# Editing a minibinder against a halobacterial acyl-CoA dehydrogenase/oxidase domain protein

The target was an acyl-CoA dehydrogenase/oxidase C-terminal domain-containing protein from Halobacteria.

Target sequence: MTWVKFPDGLGTVIVDFDDPGVEVSNHYTNMAGHEQTHYYMEDVVIPPENVLTRGEDAFKEQLKALNWERLAVASISNTWALAALEHALEYAQDREQFGQPIAEFQGLEWKLSEMVTHLEASRALTYRAAEDAVARGRVPDPLQTGAANLFSGQTAETVISEALQICGANGYQQGHPLEYLYRLQRGWRFAGGTDEVQKNTIARWLKRGGAPSLLN

Starting binder sequence: MKEEVKKALELLKEFLEKKGREKAFEDLSFNFFNLTYYDDFKLYIYKIFVNLLDDIALGKSPESIIKKVDEIIKALDEDDEEKVLEIVNR

Structure prediction before any mutation:
């Protein structure tokens, strides 16, 4: 499925990779070990049955899908951060130094408290946007969605990085859950758009609705 | 949509039994992401995936997750959205 411009507006079409106008140009493995494919399209003829949407309704449906996508990215980031926090907490409660678990030292307690605080705020922001979508006819609010995506990405990056720091050399070893989560989360900073795209979305909808749009 | 959700949940059980927790976590995450493109995606589907991802993140046993998945699939087969929400709001 891809976006194209019709005389009457934007739309979506199905393009077969077997079409002679489609050329696969590159396969590569990203940081997380996932394969990605680049391709080009030239002189591809779209039969009428492969036109999924066009006109005003196509734009609205794709905007709905985009906002749900951005919320899913936020929620997935939150669950990866939750997994990282659980690993770090378990390690800190098991690892002893100076006659006690390292979780008993105030410096580590404060670090864990900050991680929890940011993660709980991120989860709350994300769940609010998802639940409010029901009241808004199943379309997530773009401002709430942009904020949740932005904050969850930043929060997950910080929480997973701090979890690695807490676990020390053990978390740095290939095959450790935190090492995998770190590589995986880094790629998710681009899913649904960059931080700048989310900030632009937030600013655009804030200017439309003003500060009252924040009161729910 | 129901059939795609059930397929993702059956794959989750297979991954938990045969491939391990990290593969199950990754697979469920990407299936969740892909389902957002369906035009009938809505809150109860969102809650299914977040609840199960949280269970995996917290290290819940594969057996307990599979049991919950089987309850969800049964509720989906019965078209009982309220039952699904009851299961995932526990």
């Amino acid at each position: 499925m891809t976006w194209v411009k019709f005389p009457d507006g934007l739309g979506t079409v199905i393009v077969d990779f077997d079409d002679p106008g489609v050329e696969v140009s590159n396969h590569y493995t990203n940081m997380a070990g996932h394969e990605q494919t680049h391709y080009y399209m030239e002189d591809v003829v779209i039969p009428p049955e492969n036109v999924l949407t066009r006109g005003e309704d196509a734009f609205k449906e794709q905007l709905k899908a985009l906002n749900w996508e951005r919320l899913a990215v936020a929620s997935i980031s939150n669950t990866w951060a939750l997994a990282a926090l659980e690993h770090a907490l378990e390690y800190a409660q098991d690892r002893e130094q100076f006659g006690q678990p390292i979780a008993e030292f105030q410096g580590l307690e404060w670090k864990l408290s900050e991680m929890v605080t940011h993660l709980e705020a991120s989860r709350a922001l994300t769940y609010r946007a998802a639940e409010d979508a029901v009241a808004r006819g199943r379309v997530p609010d773009p401002l709430q969605t942009g904020a949740a995506n932005l904050f969850s990405g930043q929060t997950a990056e910080t929480v997973i990085s701090e979890a690695l720091q807490i676990c020390g050399a053990n978390g740095y070893q290939q095959g450790h859950p935190l090492e995998y989560l770190y590589r995986l989360q880094r790629g998710w900073r681009f899913a649904g758009g960059t931080d700048e795209v989310q900030k632009n979305t937030i600013a655009r909808w804030l200017k439309r609705g003003g500060a009252p749009s924040l009161l729910n | 949509m129901k059939e795609e959700v059930k397929k993702a949940l059956e794959l989750l059980k297979e991954f938990l039994e045969k491939k391990g927790r990290e593969k199950a976590f990754e697979d469920l995450s990407f299936n969740f992401f892909n389902l957002t493109y369906y035009d009938d995606f809505k809150l109860y589907i969102y809650k299914i995936f977040v609840n199960l991802l949280d269970d995996i993140a917290l290290g819940k046993s594969p057996e307990s997750i599979i049991k919950k998945v089987d309850e969800i699939i049964k509720a989906l087969d019965e078209d009982d959205e309220e039952k699904v929400l009851e299961i995932v709001n526990r």

Every structure and binding outcome here is a prediction from a computed model, with nothing measured.

1. The first edit was S29I. In the binder's second helix, S29 sat against target I76 and W80 and hydrogen-bonded to W80. After the edit, the binder was predicted to bind far more loosely. Isoleucine touched the same residues without the hydrogen bond, and binder F30 came away from target H34 and W188. The branched side chain may have been too bulky for this spot. The starting design remained the current lead.

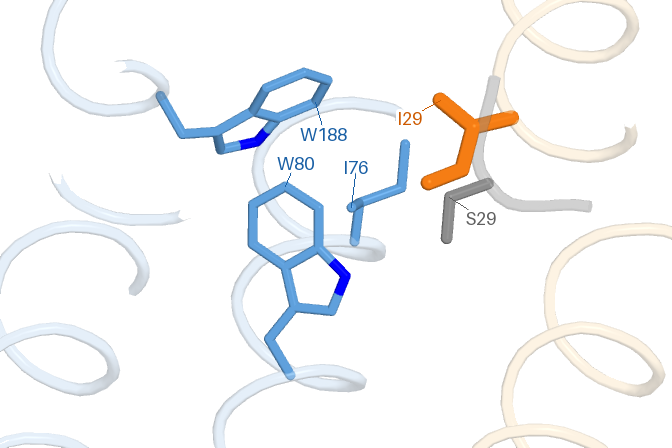
S29I beside target I76, W80 and W188, with the old side chain in gray, the new one in orange and target residues in blue. In every panel, a dashed line is a polar contact in that particular model; the text counts only contacts that most of the models share.

2. This step paired F30W with L58N. Binder F30 rested on target H34 and W188, while L58, in the third helix, met target L82. Together the edits made modeled binding much weaker. Tryptophan kept the partners of F30, but asparagine only grazed target L82 and E86, and binder D54 lost touch with L82. Poorer hydrophobic cover or crowding by the bigger ring could have been responsible.

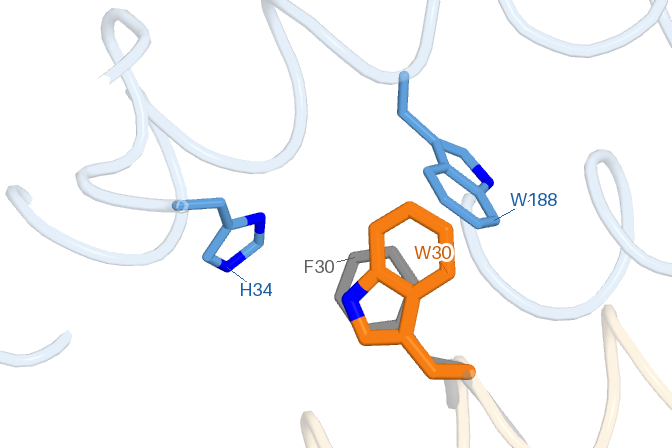
F30W next to target H34 and W188.

3. Next came L43I, early in the binder's third helix, where leucine lay against target A130, E131 and V134. The predicted call was reduced binding. Isoleucine kept A130 and V134 but missed E131, and binder Y46 lost contact with target W68. The two side chains are equal in size, so branching closer to the backbone probably gave a poorer fit.

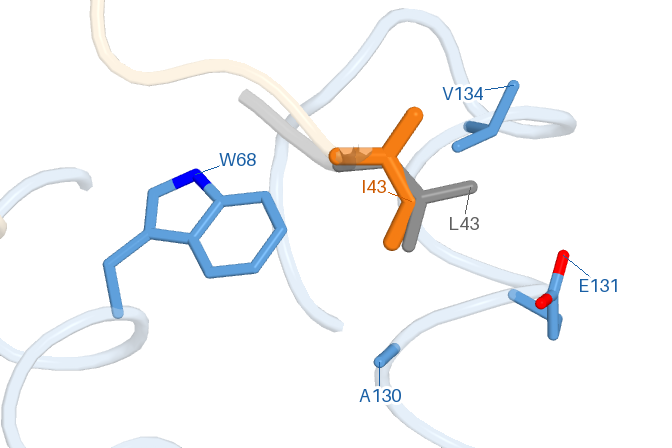
L43I among target W68, A130, E131 and V134.

4. S29N and A57L were tried together. Binder S29 touched target I76 and hydrogen-bonded to W80, and binder A57 sat against target L82 and A83. The pair amounted to a large predicted downgrade. The variant could not be placed reliably on the target, so its contacts offered no explanation. Both edits enlarged small interface residues, which made crowding a reasonable guess.

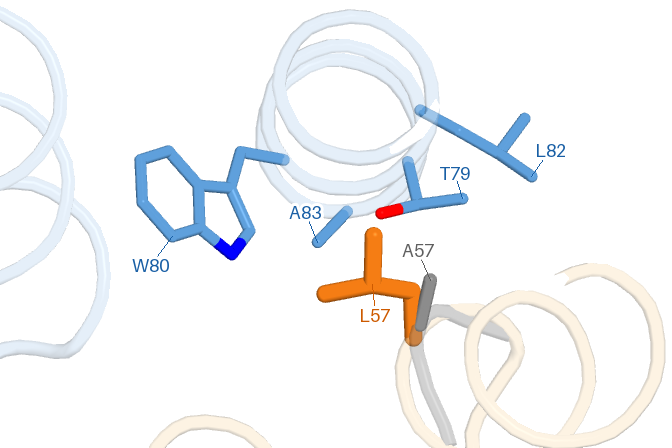
A57L, with the variant overlaid on the earlier design's pose, near target T79, W80, L82 and A83.

5. F33I and T36V both changed the binder's second helix. F33 had contacted target E69, V73 and W188, and T36 had contacted target W68 and E69. After these edits, the binder was expected to hold much less tightly. Valine kept the threonine's partners, whereas isoleucine met E69 and I76 and no longer reached V73 or W188. Losing the ring was a plausible cause, though neither edit was tested alone.

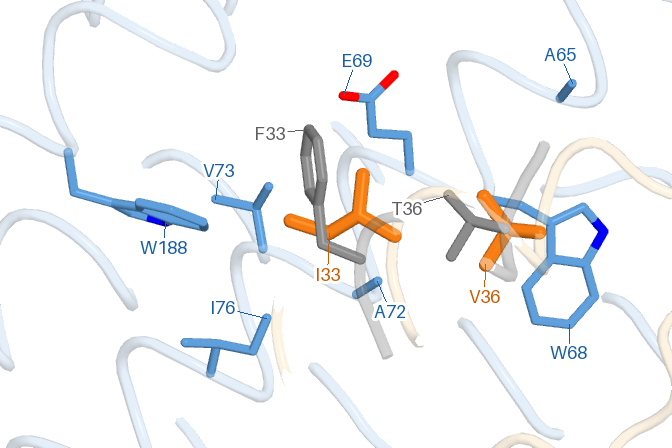
F33I and T36V with target A65, W68, E69, A72, V73, I76 and W188.

6. L53F replaced a leucine in the binder's third helix that leaned on target T79. It made computed binding far weaker. The ring touched target I76 as well as T79, but binder S29 lost I76 and binder E26 lost its hydrogen bond to target Y180. The added bulk seemed to win its new contact by unsettling the neighboring helix.

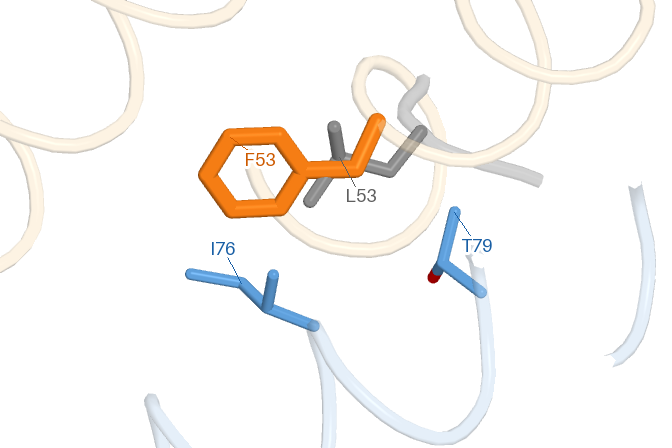
L53F beside target I76 and T79.

7. This step looked at F25Y with K42F. Binder F25 lay on target T79, W80 and A83, and the loop residue K42 sat against target R138, another positive charge. The prediction was sharply reduced binding. Y25 hydrogen-bonded to the target backbone at T79 and W80 but left A83, while F42 moved onto target W68, which binder Y46 no longer touched. The salt bridge from binder K47 to target E131 also went. These losses may have outweighed any relief of charge repulsion, but the blame could not be divided between the edits.

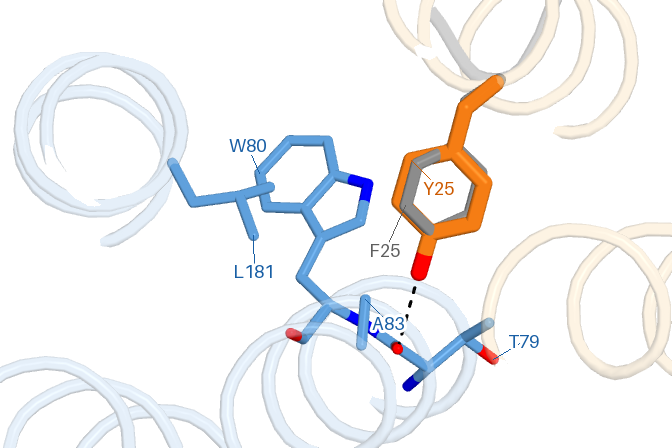
F25Y near target T79, W80, A83 and L181.

8. S29L and Y37K replaced binder residues that hydrogen-bonded to target W80 and E69, respectively. In the model, this was a major downgrade. K37 formed a salt bridge with E69, while L29 touched target I76 and W188 and lost W80 altogether. Binder F30 also slipped off target H34, as it had with S29I. That echo suggested trouble at position 29, although removing the tyrosine ring could have hurt too.

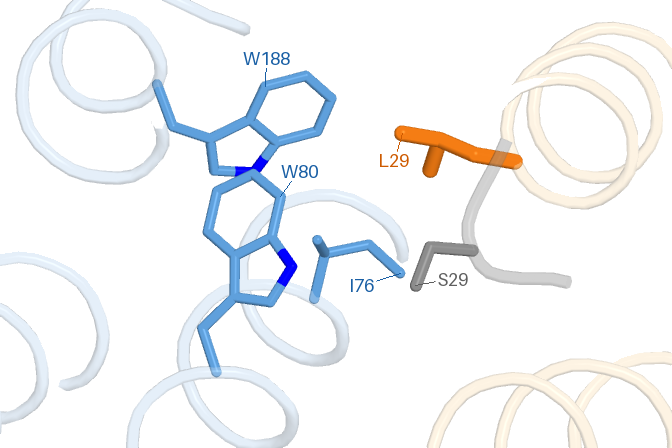
S29L with target I76, W80 and W188.

9. S29W put the largest side chain in place of the binder serine tucked against target I76 and W80. Afterward, predicted binding was much looser. Tryptophan spread across target H34, I76, W80, L184 and W188, but the hydrogen bond disappeared and binder F30 lost H34 and W188. The new ring apparently took over surface that its neighbor had already been using well.

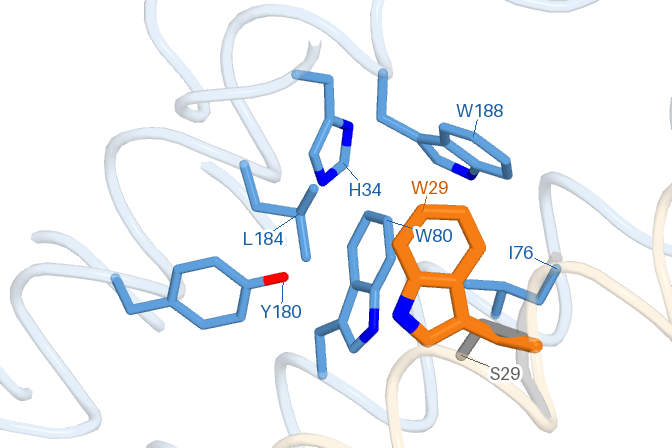
S29W among target H34, I76, W80, Y180, L184 and W188.

10. S29N was then tried alone, exchanging the serine that bonded to target W80 for another polar residue. It made predicted binding far weaker. Asparagine touched only target I76, and binder F30 again lost H34 and W188. Polarity was evidently not enough. Every replacement tried here was larger than serine and none showed its hydrogen bond, so size, bonding geometry or both probably mattered.

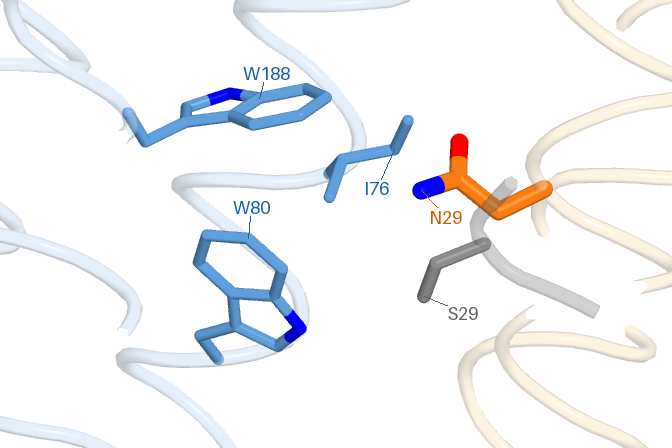
S29N beside target I76, W80 and W188.

11. The next edit, E26Q, removed the charge from a second-helix glutamate that hydrogen-bonded to target H34 and Y180. The computed verdict was reduced binding. Glutamine still bonded to Y180 and rested against it, but the link to H34 was gone. A carboxylate, which accepts hydrogen bonds at both oxygens, likely bridged these residues better than an amide could.

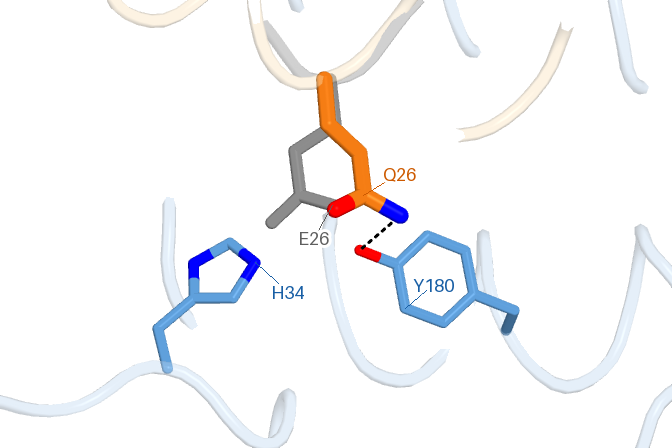
E26Q with target H34 and Y180.

12. Y37L changed the binder tyrosine that both lay against target E69 and hydrogen-bonded to it. The edit counted as a steep downgrade in modeled binding. Leucine touched target M1 instead, and binder Y46 lost target W68. Leucine cannot donate a side-chain hydrogen bond, and the earlier lysine variant had fared badly despite its salt bridge, so tyrosine's combination of ring and hydroxyl may have been what suited E69.

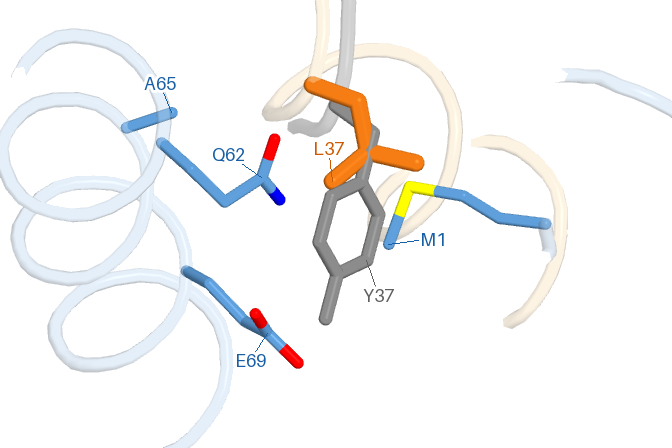
Y37L near target M1, Q62, A65 and E69.

13. F33G removed the binder side chain that reached target E69, V73 and W188. After this edit, the binder was predicted to bind far less tightly. Glycine made no lasting contact with the target, and the hydrogen bond from binder S29 to target W80 vanished, as it also had in the F33I variant. The missing ring probably left a hollow, and glycine may have loosened the helix as well.

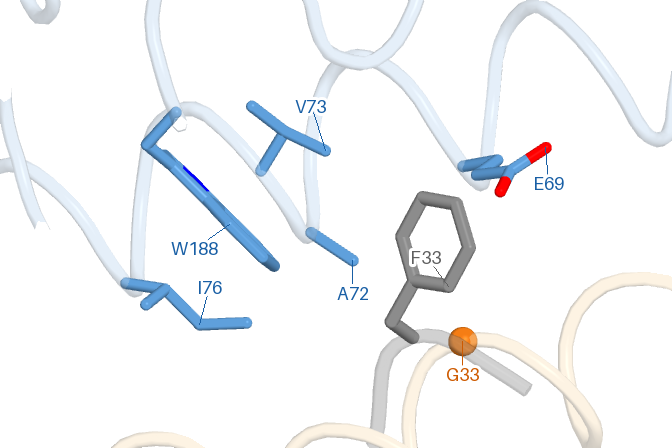
F33G with target E69, A72, V73, I76 and W188.

14. V50T swapped a methyl group for a hydroxyl on a third-helix valine that pressed against target Y127. It made expected binding weaker. Threonine only brushed target S75 and Y127, and binder F32 lost its contact with S75. With the shape nearly unchanged, the likely cost was placing a polar group in the interface without a hydrogen bond to the target in return.

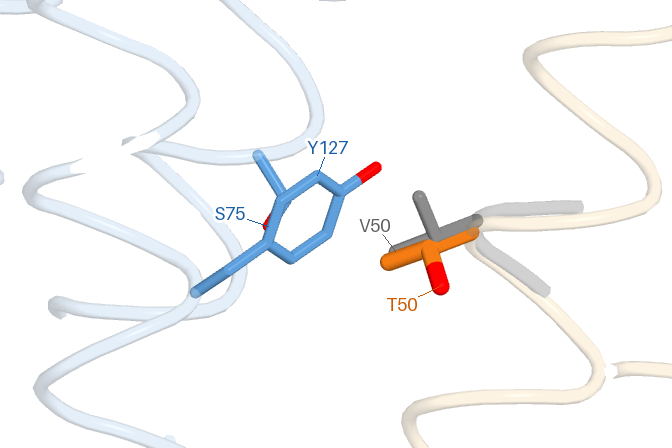
V50T beside target S75 and Y127.

15. L43Y, still made on the starting design, revisited the leucine that touched target A130, E131 and V134. The predicted call was enhanced binding, and this variant became the current lead. Tyrosine kept the same partners. Binder K42 moved away from the like-charged target R138, while binder K47 gave up its salt bridge to target E131. The contacts did not clearly explain the gain, but a long, flat ring may have covered this patch better than leucine or isoleucine.

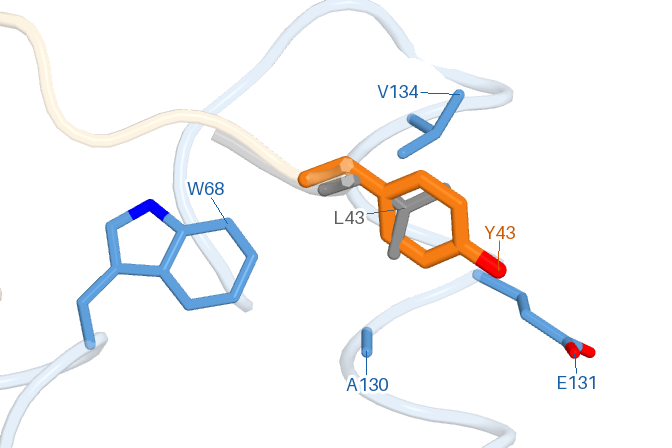
L43Y among target W68, A130, E131 and V134.

16. E22A and Y46W were added on top of L43Y. In the current lead, binder E22 touched target P177, and binder Y46 lay against target W68, S75 and A130, with a hydrogen bond to S75. The pair was a predicted upgrade, and both edits were carried forward. A22 had no stable target contact, while W46 kept the bond to S75 and nestled against target W68, Y127 and A130. The broader ring may have filled this aromatic site better, though its effect could not be separated from that of E22A.

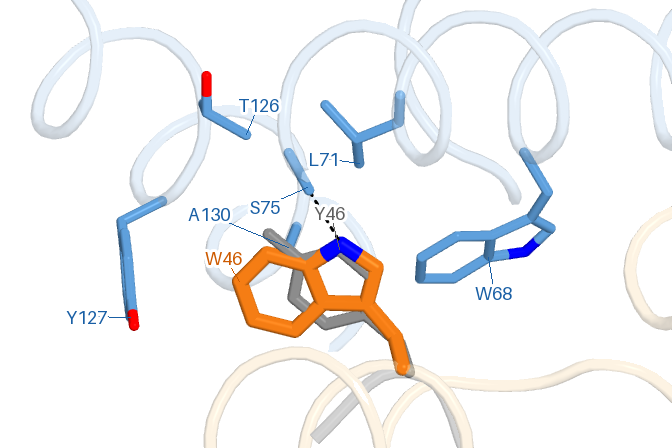
Y46W with target W68, L71, S75, T126, Y127 and A130.

17. W46F replaced that binder tryptophan, which touched target W68, Y127 and A130 and hydrogen-bonded to S75. After the edit, the binder was predicted to bind more loosely than the current lead, so W46 stayed. Phenylalanine met the same residues and target L71 too, but made no hydrogen bond. Tyrosine and tryptophan can both donate one, which suggested that satisfying S75 was worth more than the extra contact.

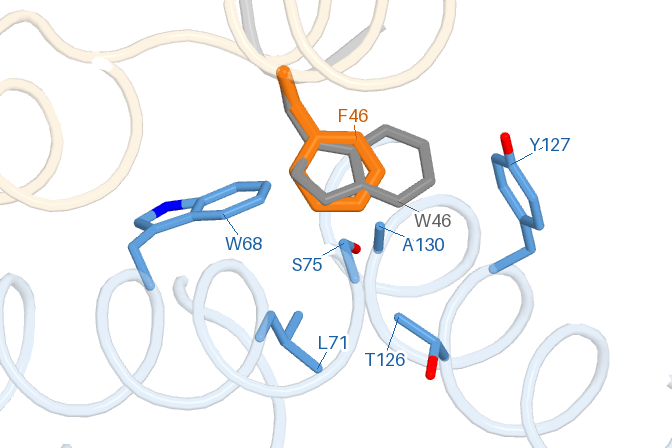
W46F with target W68, L71, S75, T126, Y127 and A130.

The best design overall came from step 16. It carried E22A, L43Y and Y46W, had a confidently modeled interface, and was predicted to bind better than the starting design.

Final binder sequence: MKEEVKKALELLKEFLEKKGRAKAFEDLSFNFFNLTYYDDFKYYIWKIFVNLLDDIALGKSPESIIKKVDEIIKALDEDDEEKVLEIVNR

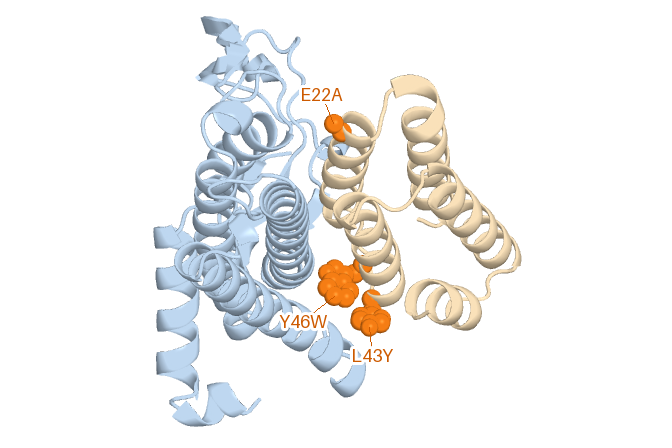
The final complex, with the target in pale blue, the binder in pale orange and the side chains that differ from the start as orange spheres.

For this target, the predictions favored a largely aromatic binder face with well-placed hydrogen bonds. On the binder's second helix, that meant a small serine at 29 bonding to target W80, a phenylalanine at 33 reaching target V73 and W188, a glutamate at 26 bridging target H34 and Y180, and a tyrosine at 37 engaging target E69. Binder F25, F30 and F32 added further packing, though none was edited on its own.

On the third helix, the predictions favored tyrosine at 43 over target A130, E131 and V134, and an aromatic hydrogen-bond donor at 46 for target S75, with tryptophan in the best design. Modest hydrophobic side chains suited positions 50 and 53, facing target Y127 and T79. Binder D54 kept its salt bridge to target R123 but was never varied.

The models argued against added bulk at binder positions 29 and 53, branching near the backbone at 43, a polar group at 50, removing the ring at 33, and giving up the hydrogen bonds at 26, 37 and 46. A side chain that touched more of the target was often still a predicted loss when it cost a hydrogen bond or displaced a neighbor.